The target is Killer protein, or possibly a single domain of it. The site is a largely helical surface with neighbouring loop and strand residues, and the binder is a helical minibinder of 70 residues. Nothing here is measured: the structures are computed, and every judgement of binding is drawn from them.

Target sequence: METREKELNDYLYGGPYPKGYPTGLEKILKRKLQILEAAYDLQDLKAPPGNHLEPLKGNLLGYWSIRVNKQYRLIFKWNNNTKEAYDVYFDDYHR

Starting binder sequence: MKLTKDERLERLVIQYINSPENPEMGEFGKFMYEKYGMDKLKRMFVYFDSEELFEVYKDEYEEWLKEEEQ

This is the structural model for those sequences.
Amino acid sequence: METREKELNDYLYGGPYPKGYPTGLEKILKRKLQILEAAYDLQDLKAPPGNHLEPLKGNLLGYWSIRVNKQYRLIFKWNNNTKEAYDVYFDDYHR
Amino acid sequence: MKLTKDERLERLVIQYINSPENPEMGEFGKFMYEKYGMDKLKRMFVYFDSEELFEVYKDEYEEWLKEEEQ
């Protein structure tokens, strides 16, 4: 996948947990990143029901989200040609 | 130097096998790699995370461990 911040992609591949991210999300964030990296299409992202895959609207038209927990999500676009998430970033619902 | 999809999946499998933060999971990953190989593991990671794979294949792993102790 291609992420907005290099630290997020690095974390998936053994880098440190991104600086300033909430404590306690280390395991679930990596699991969600693994799911995004491995998926071949958006249907694969629906398999875990806790992902809560949703298309976004308004200023984020063309983006999708999956939940990390009740407060945080990963937001991304999907490339059907390369079979990957891109422009991926970690987001706080309470912003 | 952009990695292909296949190369990204291979990196995920290698990281699974080398799980330094969870050595027990790393040994399970080596079993899975020996039994199924790289190509099958790449496809399994499309549908399962590492904990789901462990739950599905743990009985087979335990049998494999017993055979090695004989």
């Amino acid at each position: 996948m291609e992420t907005r911040e290099k630290e997020l992609n690095d974390y998936l591949y053994g880098g440190p947990y991104p600086k300033g991210y909430p404590t306690g999300l280390e395991k679930i964030l990596k699991r969600k990143l693994q799911i995004l990296e491995a998926a071949y299409d958006l249907q694969d992202l629906k398999a875990p029901p806790g992902n809560h895959l949703e298309p976004l609207k308004g200023n984020l038209l063309g983006y999708w989200s999956i939940r990390v927990n009740k407060q945080y999500r990963l937001i991304f676009k999907w490339n059907n040609n390369t079979k990957e998430a891109y422009d991926v970033y970690f987001d706080d619902y309470h912003r | 130097m952009k990695l292909t999809k296949d190369e990204r999946l291979e990196r995920l499998v290698i990281q699974y096998i080398n799980s330094p933060e969870n050595p027990e999971m790393g040994e399970f990953g080596k079993f899975m790699y020996e039994k199924y190989g790289m190509d099958k593991l790449k496809r399994m990671f499309v549908y399962f995370d590492s904990e789901e794979l462990f739950e599905v294949y743990k009985d087979e792993y335990e049998e494999w461990l017993k055979e090695e102790e004989q």

At the outset, most contacts come from the binder's first helix. Its K5 hydrogen-bonds to the backbone of target E37, A39 and K83, and its R8 forms salt bridges with target E37 and E84. Binder L9 rests against target A38 and Y40, while binder R11, L12 and Q15 gather around target Y13. Further along, binder D49 and E51 pair with target R31 and K27, respectively. Each candidate is made from the best design so far and compared with it.

## Candidate 1

Combining L12->I with Q15->K is predicted to impair binding. Binder L12 originally lies against target L12, Y13 and E37, with binder Q15 also meeting Y13, but the variant cannot be placed reliably. Either a differently branched side chain or a new charge may fit this patch poorly.

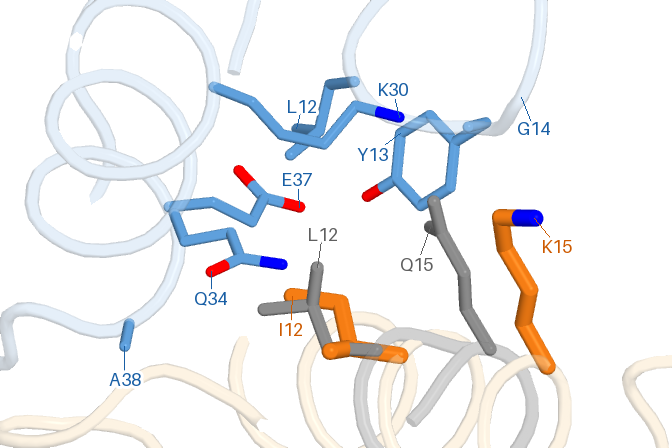
L12->I and Q15->K near target L12, Y13 and E37, with old side chains gray, new ones orange and target residues blue. In every panel, a dashed line is a polar contact in that particular model; the text counts only contacts that most of the models share.

## Candidate 2

With K5->W and E51->D, predicted binding is reduced, and no dependable binding mode emerges. Tryptophan lacks the ammonium group that lets lysine bond to several backbone carbonyls, and the shorter aspartate may not reach target K27. Either loss could be responsible.

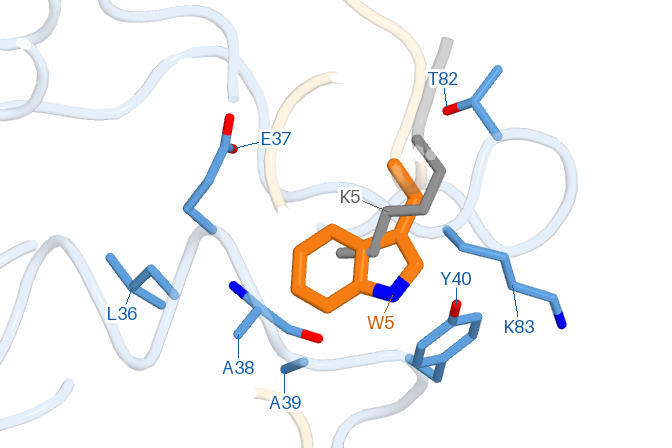
K5->W, laid onto the earlier design's pose, near target E37, A39, Y40 and K83.

## Candidate 3

The pair K2->S and R8->N comes out behind in the prediction, which leaves the binder's placement uncertain. Binder K2 has no stable contact in the starting design, so the likelier cause is R8: a short, neutral asparagine cannot reproduce its salt bridges to target E37 and E84.

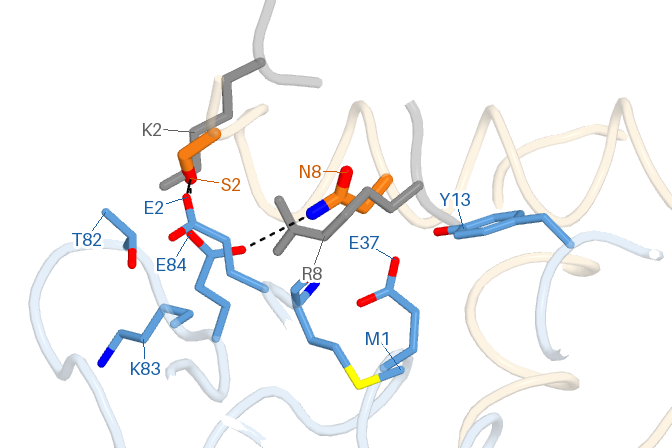
R8->N and K2->S, with target E2, E37 and E84.

## Candidate 4

Together, L9->V and Y33->L are predicted to improve binding greatly. The smaller valine keeps leucine's contact with target A38 but here gives up Y40, which gains a hydrogen bond from binder D6. Position 33, in the second helix, has no persistent target contact before or after. A smaller residue at position 9 may let the first helix settle more favorably, although neither mutation is tested alone. Both are carried forward.

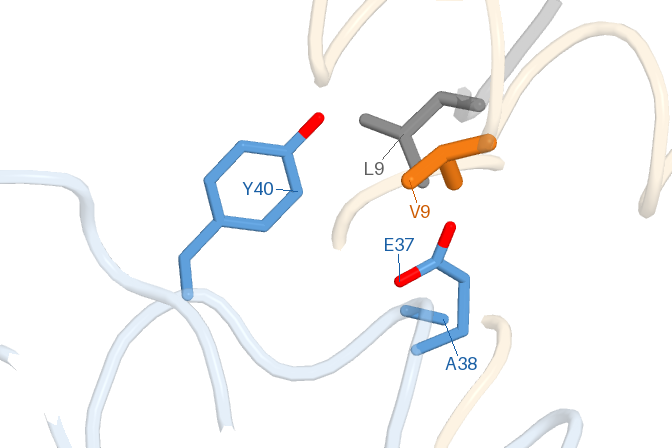
L9->V beside target E37, A38 and Y40.

## Candidate 5

Introducing D6->W and F45->D sharply reduces predicted binding. In the best design so far, D6 bonds to target Y40, while F45, in the third helix, lies against target Q34 and A38 and hydrogen-bonds through its backbone to R31. The variant finds no convincing pose, plausibly because a bulky ring replaces a polar contact and a charge replaces a nonpolar one.

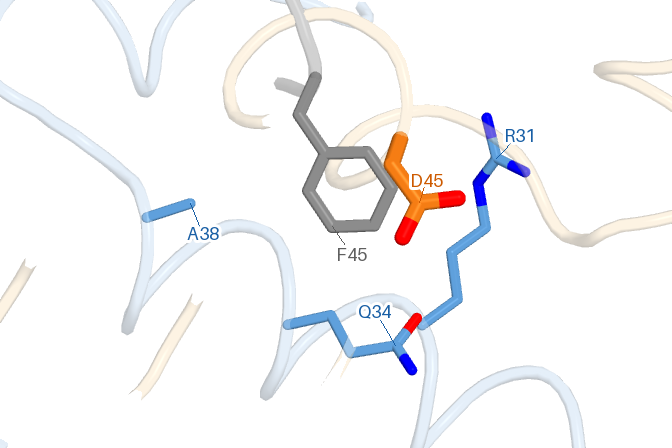
F45->D beside target R31, Q34 and A38.

## Candidate 6

The candidate carrying R8->P and R43->K is far inferior by the score. Beforehand, binder R8 pairs with target E37 and E84, and binder R43 leans on target Y40; afterwards, the complex is too uncertain to interpret. Proline removes the charge and tends to disrupt helices, making it a stronger suspect than the conservative lysine.

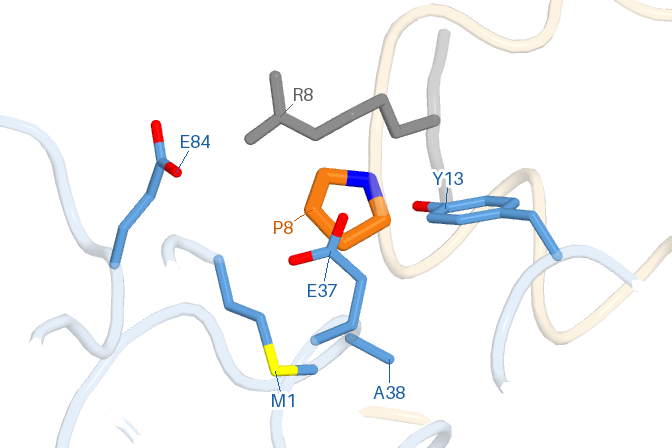
R8->P, superimposed on the earlier design's pose, near target E37 and E84.

## Candidate 7

M32->I with E62->K is predicted to be helpful, and both mutations are kept. These positions, in the second and fourth helices, make no lasting contact with the target in either form, so the contacts do not explain the gain.

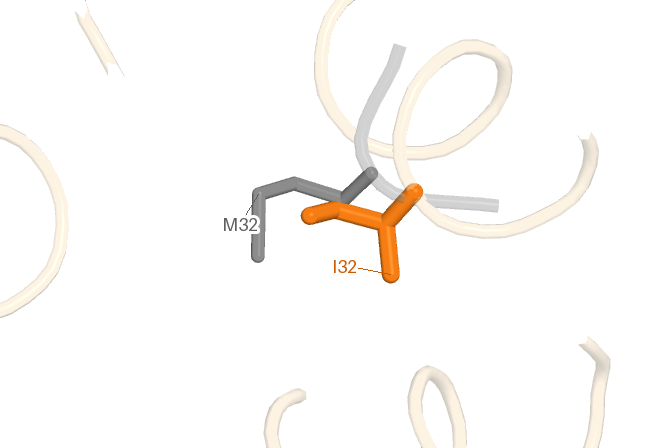
M32->I, with no target residue near enough to be drawn.

## Candidate 8

F48->Y and D49->S leave the design far behind in the prediction. Either ring at position 48 only grazes target R31. In the adjoining loop, however, serine loses aspartate's salt bridge to target R31 and its contact with P49. Binder R43 also parts from target Y40, and binder V46 from target A39 and P48, suggesting that the salt bridge helps seat the third helix.

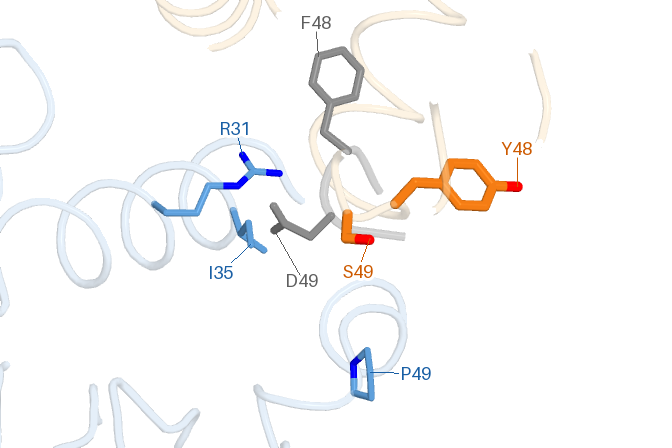
D49->S and F48->Y near target R31, I35 and P49.

## Candidate 9

Predicted binding is reduced by Q15->N together with Y47->A. Binder Y47, in the third helix, hydrogen-bonds to target D44 and rests on A47, whereas alanine merely brushes the latter. Shortening Q15 removes its faint contacts with target L12 and Y13, and binder L12 also loses Y13. Either truncation may contribute.

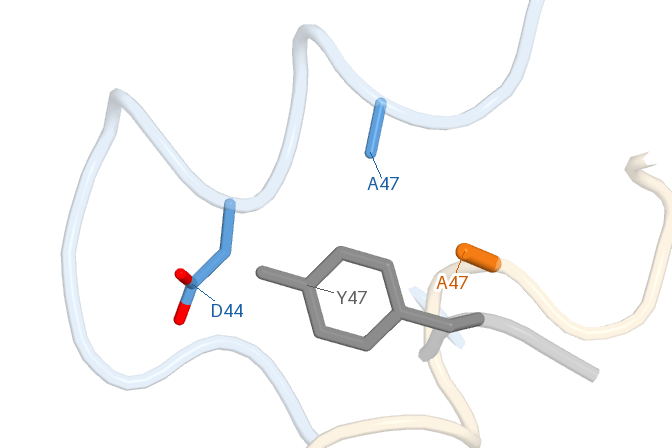
Y47->A opposite target D44 and A47.

## Candidate 10

The combination of Y16->F and V56->I is predicted to be harmful. Without its hydroxyl, the ring at position 16 in the first helix scarcely reaches target Q34, and binder R43 loses target Y40. Position 56 stays outside the interface, so the missing hydroxyl is the more likely cause.

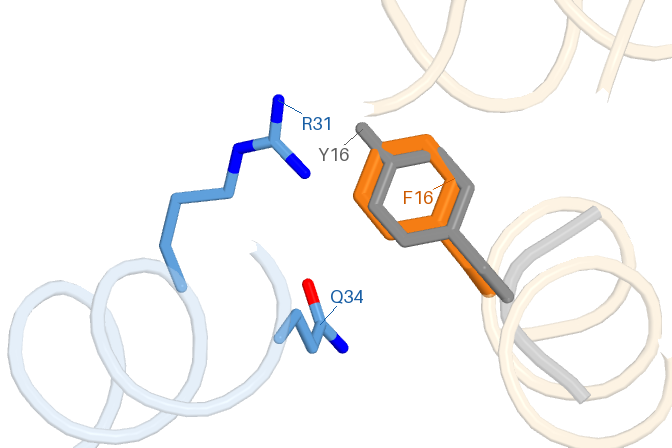
Y16->F near target R31 and Q34.

## Candidate 11

Pairing D39->K with Y47->A gives a design that is inferior by the score. Binder position 39 has no regular partner on the target either way. Alanine gives up the tyrosine's contacts with target D44 and A47, while binder R43 and V46 lose target Y40 and P48, respectively. A second setback involving Y47->A implicates the tyrosine, though without isolating it.

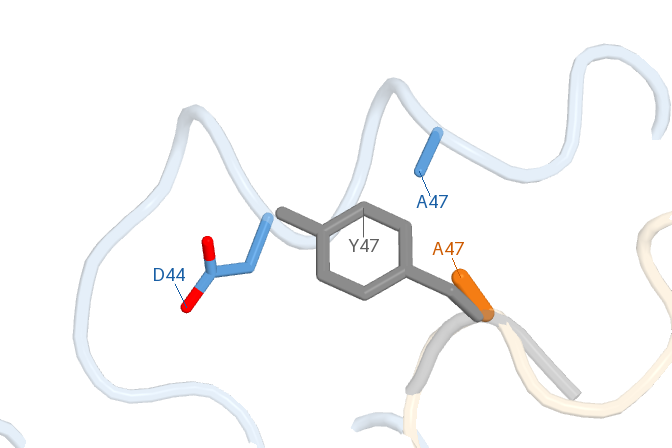
Y47->A, shown with target D44 and A47.

## Candidate 12

N22->W and F45->E are predicted to impair binding severely, and the binder has no well-defined position. N22, in a loop, only skims target K27, whereas F45 sits against target Q34 and A38. As with aspartate earlier, a carboxylate probably suits this surface poorly, though the tryptophan may add to the cost.

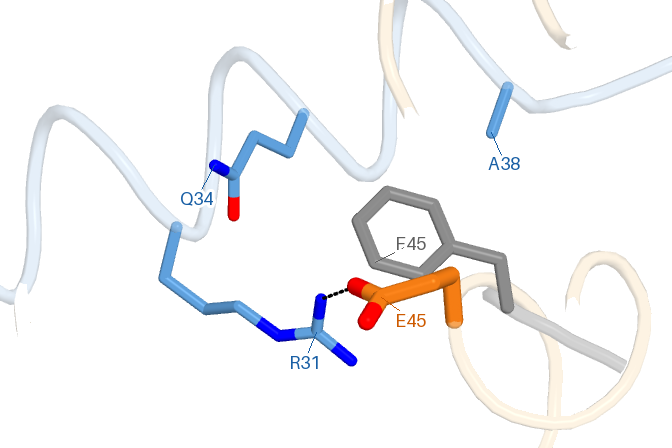
F45->E facing target R31, Q34 and A38.

## Candidate 13

With K2->Y and K42->I, the design comes out behind in the prediction. Binder K2 by now forms a salt bridge with target E2, which tyrosine loses. Isoleucine meets target Y40 more fully than K42 does, but binder V46 shifts from target A39 and P48 to I35. The lost charge pair or this shift may outweigh the added packing.

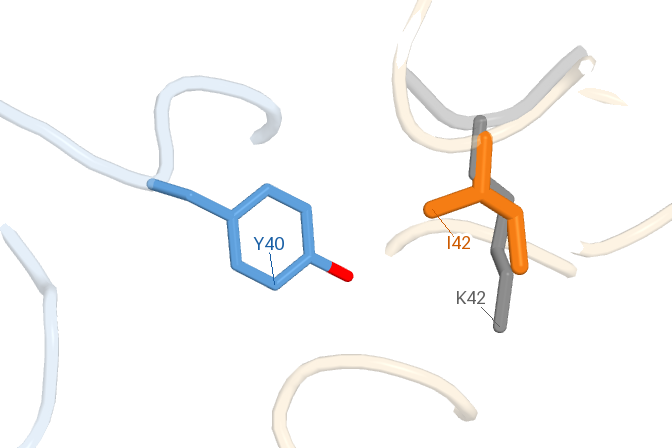
K42->I next to target Y40.

## Candidate 14

F45->N combined with Y47->H is predicted to be very harmful. Asparagine keeps the backbone hydrogen bond to target R31 but loses the packing against Q34 and A38. Histidine only brushes target D44 and A47, without tyrosine's hydrogen bond, and binder V46 loses target P48. The backbone bond apparently cannot compensate for these side-chain contacts.

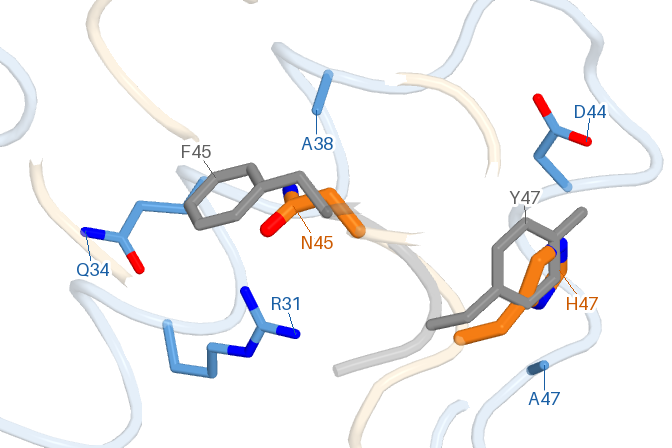
F45->N and Y47->H with target R31, Q34, A38, D44 and A47.

## Candidate 15

After E27->L and K42->M, predicted binding is improved, and both mutations enter the best design so far. Binder position 27, in the second helix, remains outside the interface. Methionine touches target Y40 as lightly as lysine does, and binder L12 loses its packing on target Y13. These contacts leave the improvement unexplained.

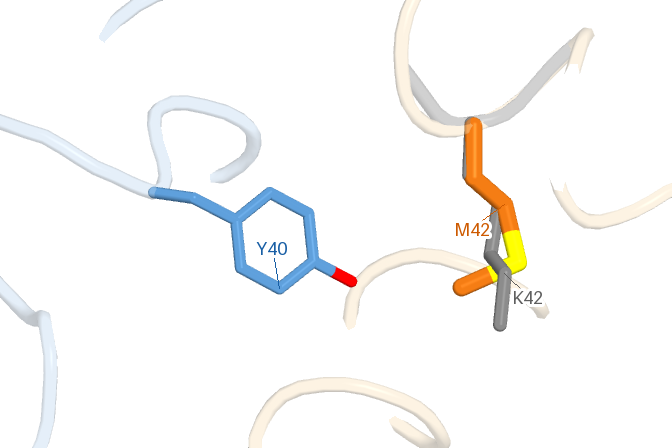
K42->M next to target Y40.

## Candidate 16

M42->L and F45->L greatly reduce predicted binding, leaving no trustworthy pose. Binder M42 has only a glancing contact with target Y40, so suspicion falls mainly on position 45. Leucine is nonpolar too, which suggests that target Q34 and A38 favor the size or flat shape of phenylalanine.

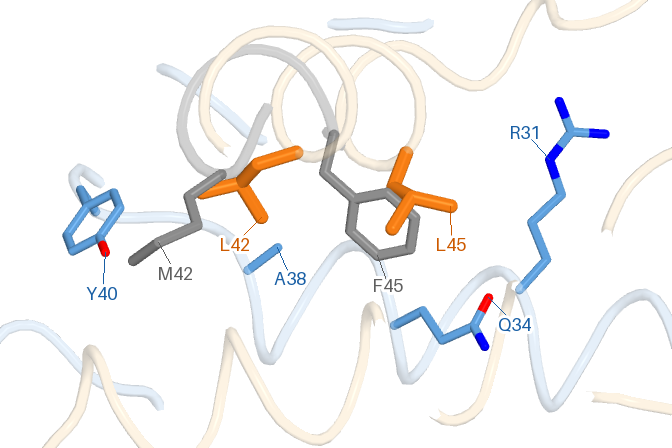
F45->L and M42->L near target R31, Q34, A38 and Y40.

## The resulting design

Candidate 15 is the best overall, far ahead of the start in the prediction and with a confidently modelled interface. It carries L9->V, E27->L, M32->I, Y33->L, K42->M and E62->K.

Final binder sequence: MKLTKDERVERLVIQYINSPENPEMGLFGKFILEKYGMDKLMRMFVYFDSEELFEVYKDEYKEWLKEEEQ

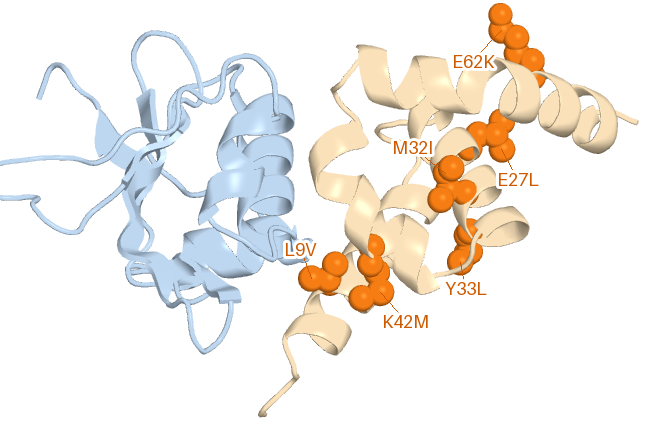
The whole final complex, with the target pale blue, the binder pale orange and side chains that differ from the start as orange spheres.

## What the target wants

The predictions favor an interface carried by the binder's first and third helices, although paired mutations make each positional preference an inference. The first helix supplies positive side chains: K5 for the backbone of target E37, A39 and K83, and R8 for target E37 and E84. Binder D6 hydrogen-bonds to target Y40, and the compact V9 meets both A38 and Y40 in the final model. Binder L12, Q15 and Y16 cover the patch around target L12, Y13 and Q34.

On the third helix, the predictions favor an aromatic F45 against target Q34 and A38, a small nonpolar V46 near target A39 and P48, and Y47 hydrogen-bonded to target D44, followed by an acidic D49 for target R31. They disfavor acidic or smaller residues at position 45, truncation of Y47, loss of the salt bridges and proline in the first helix. The predicted gains all preserve this core, and most of the retained mutations lie at the edge of the interface or outside it.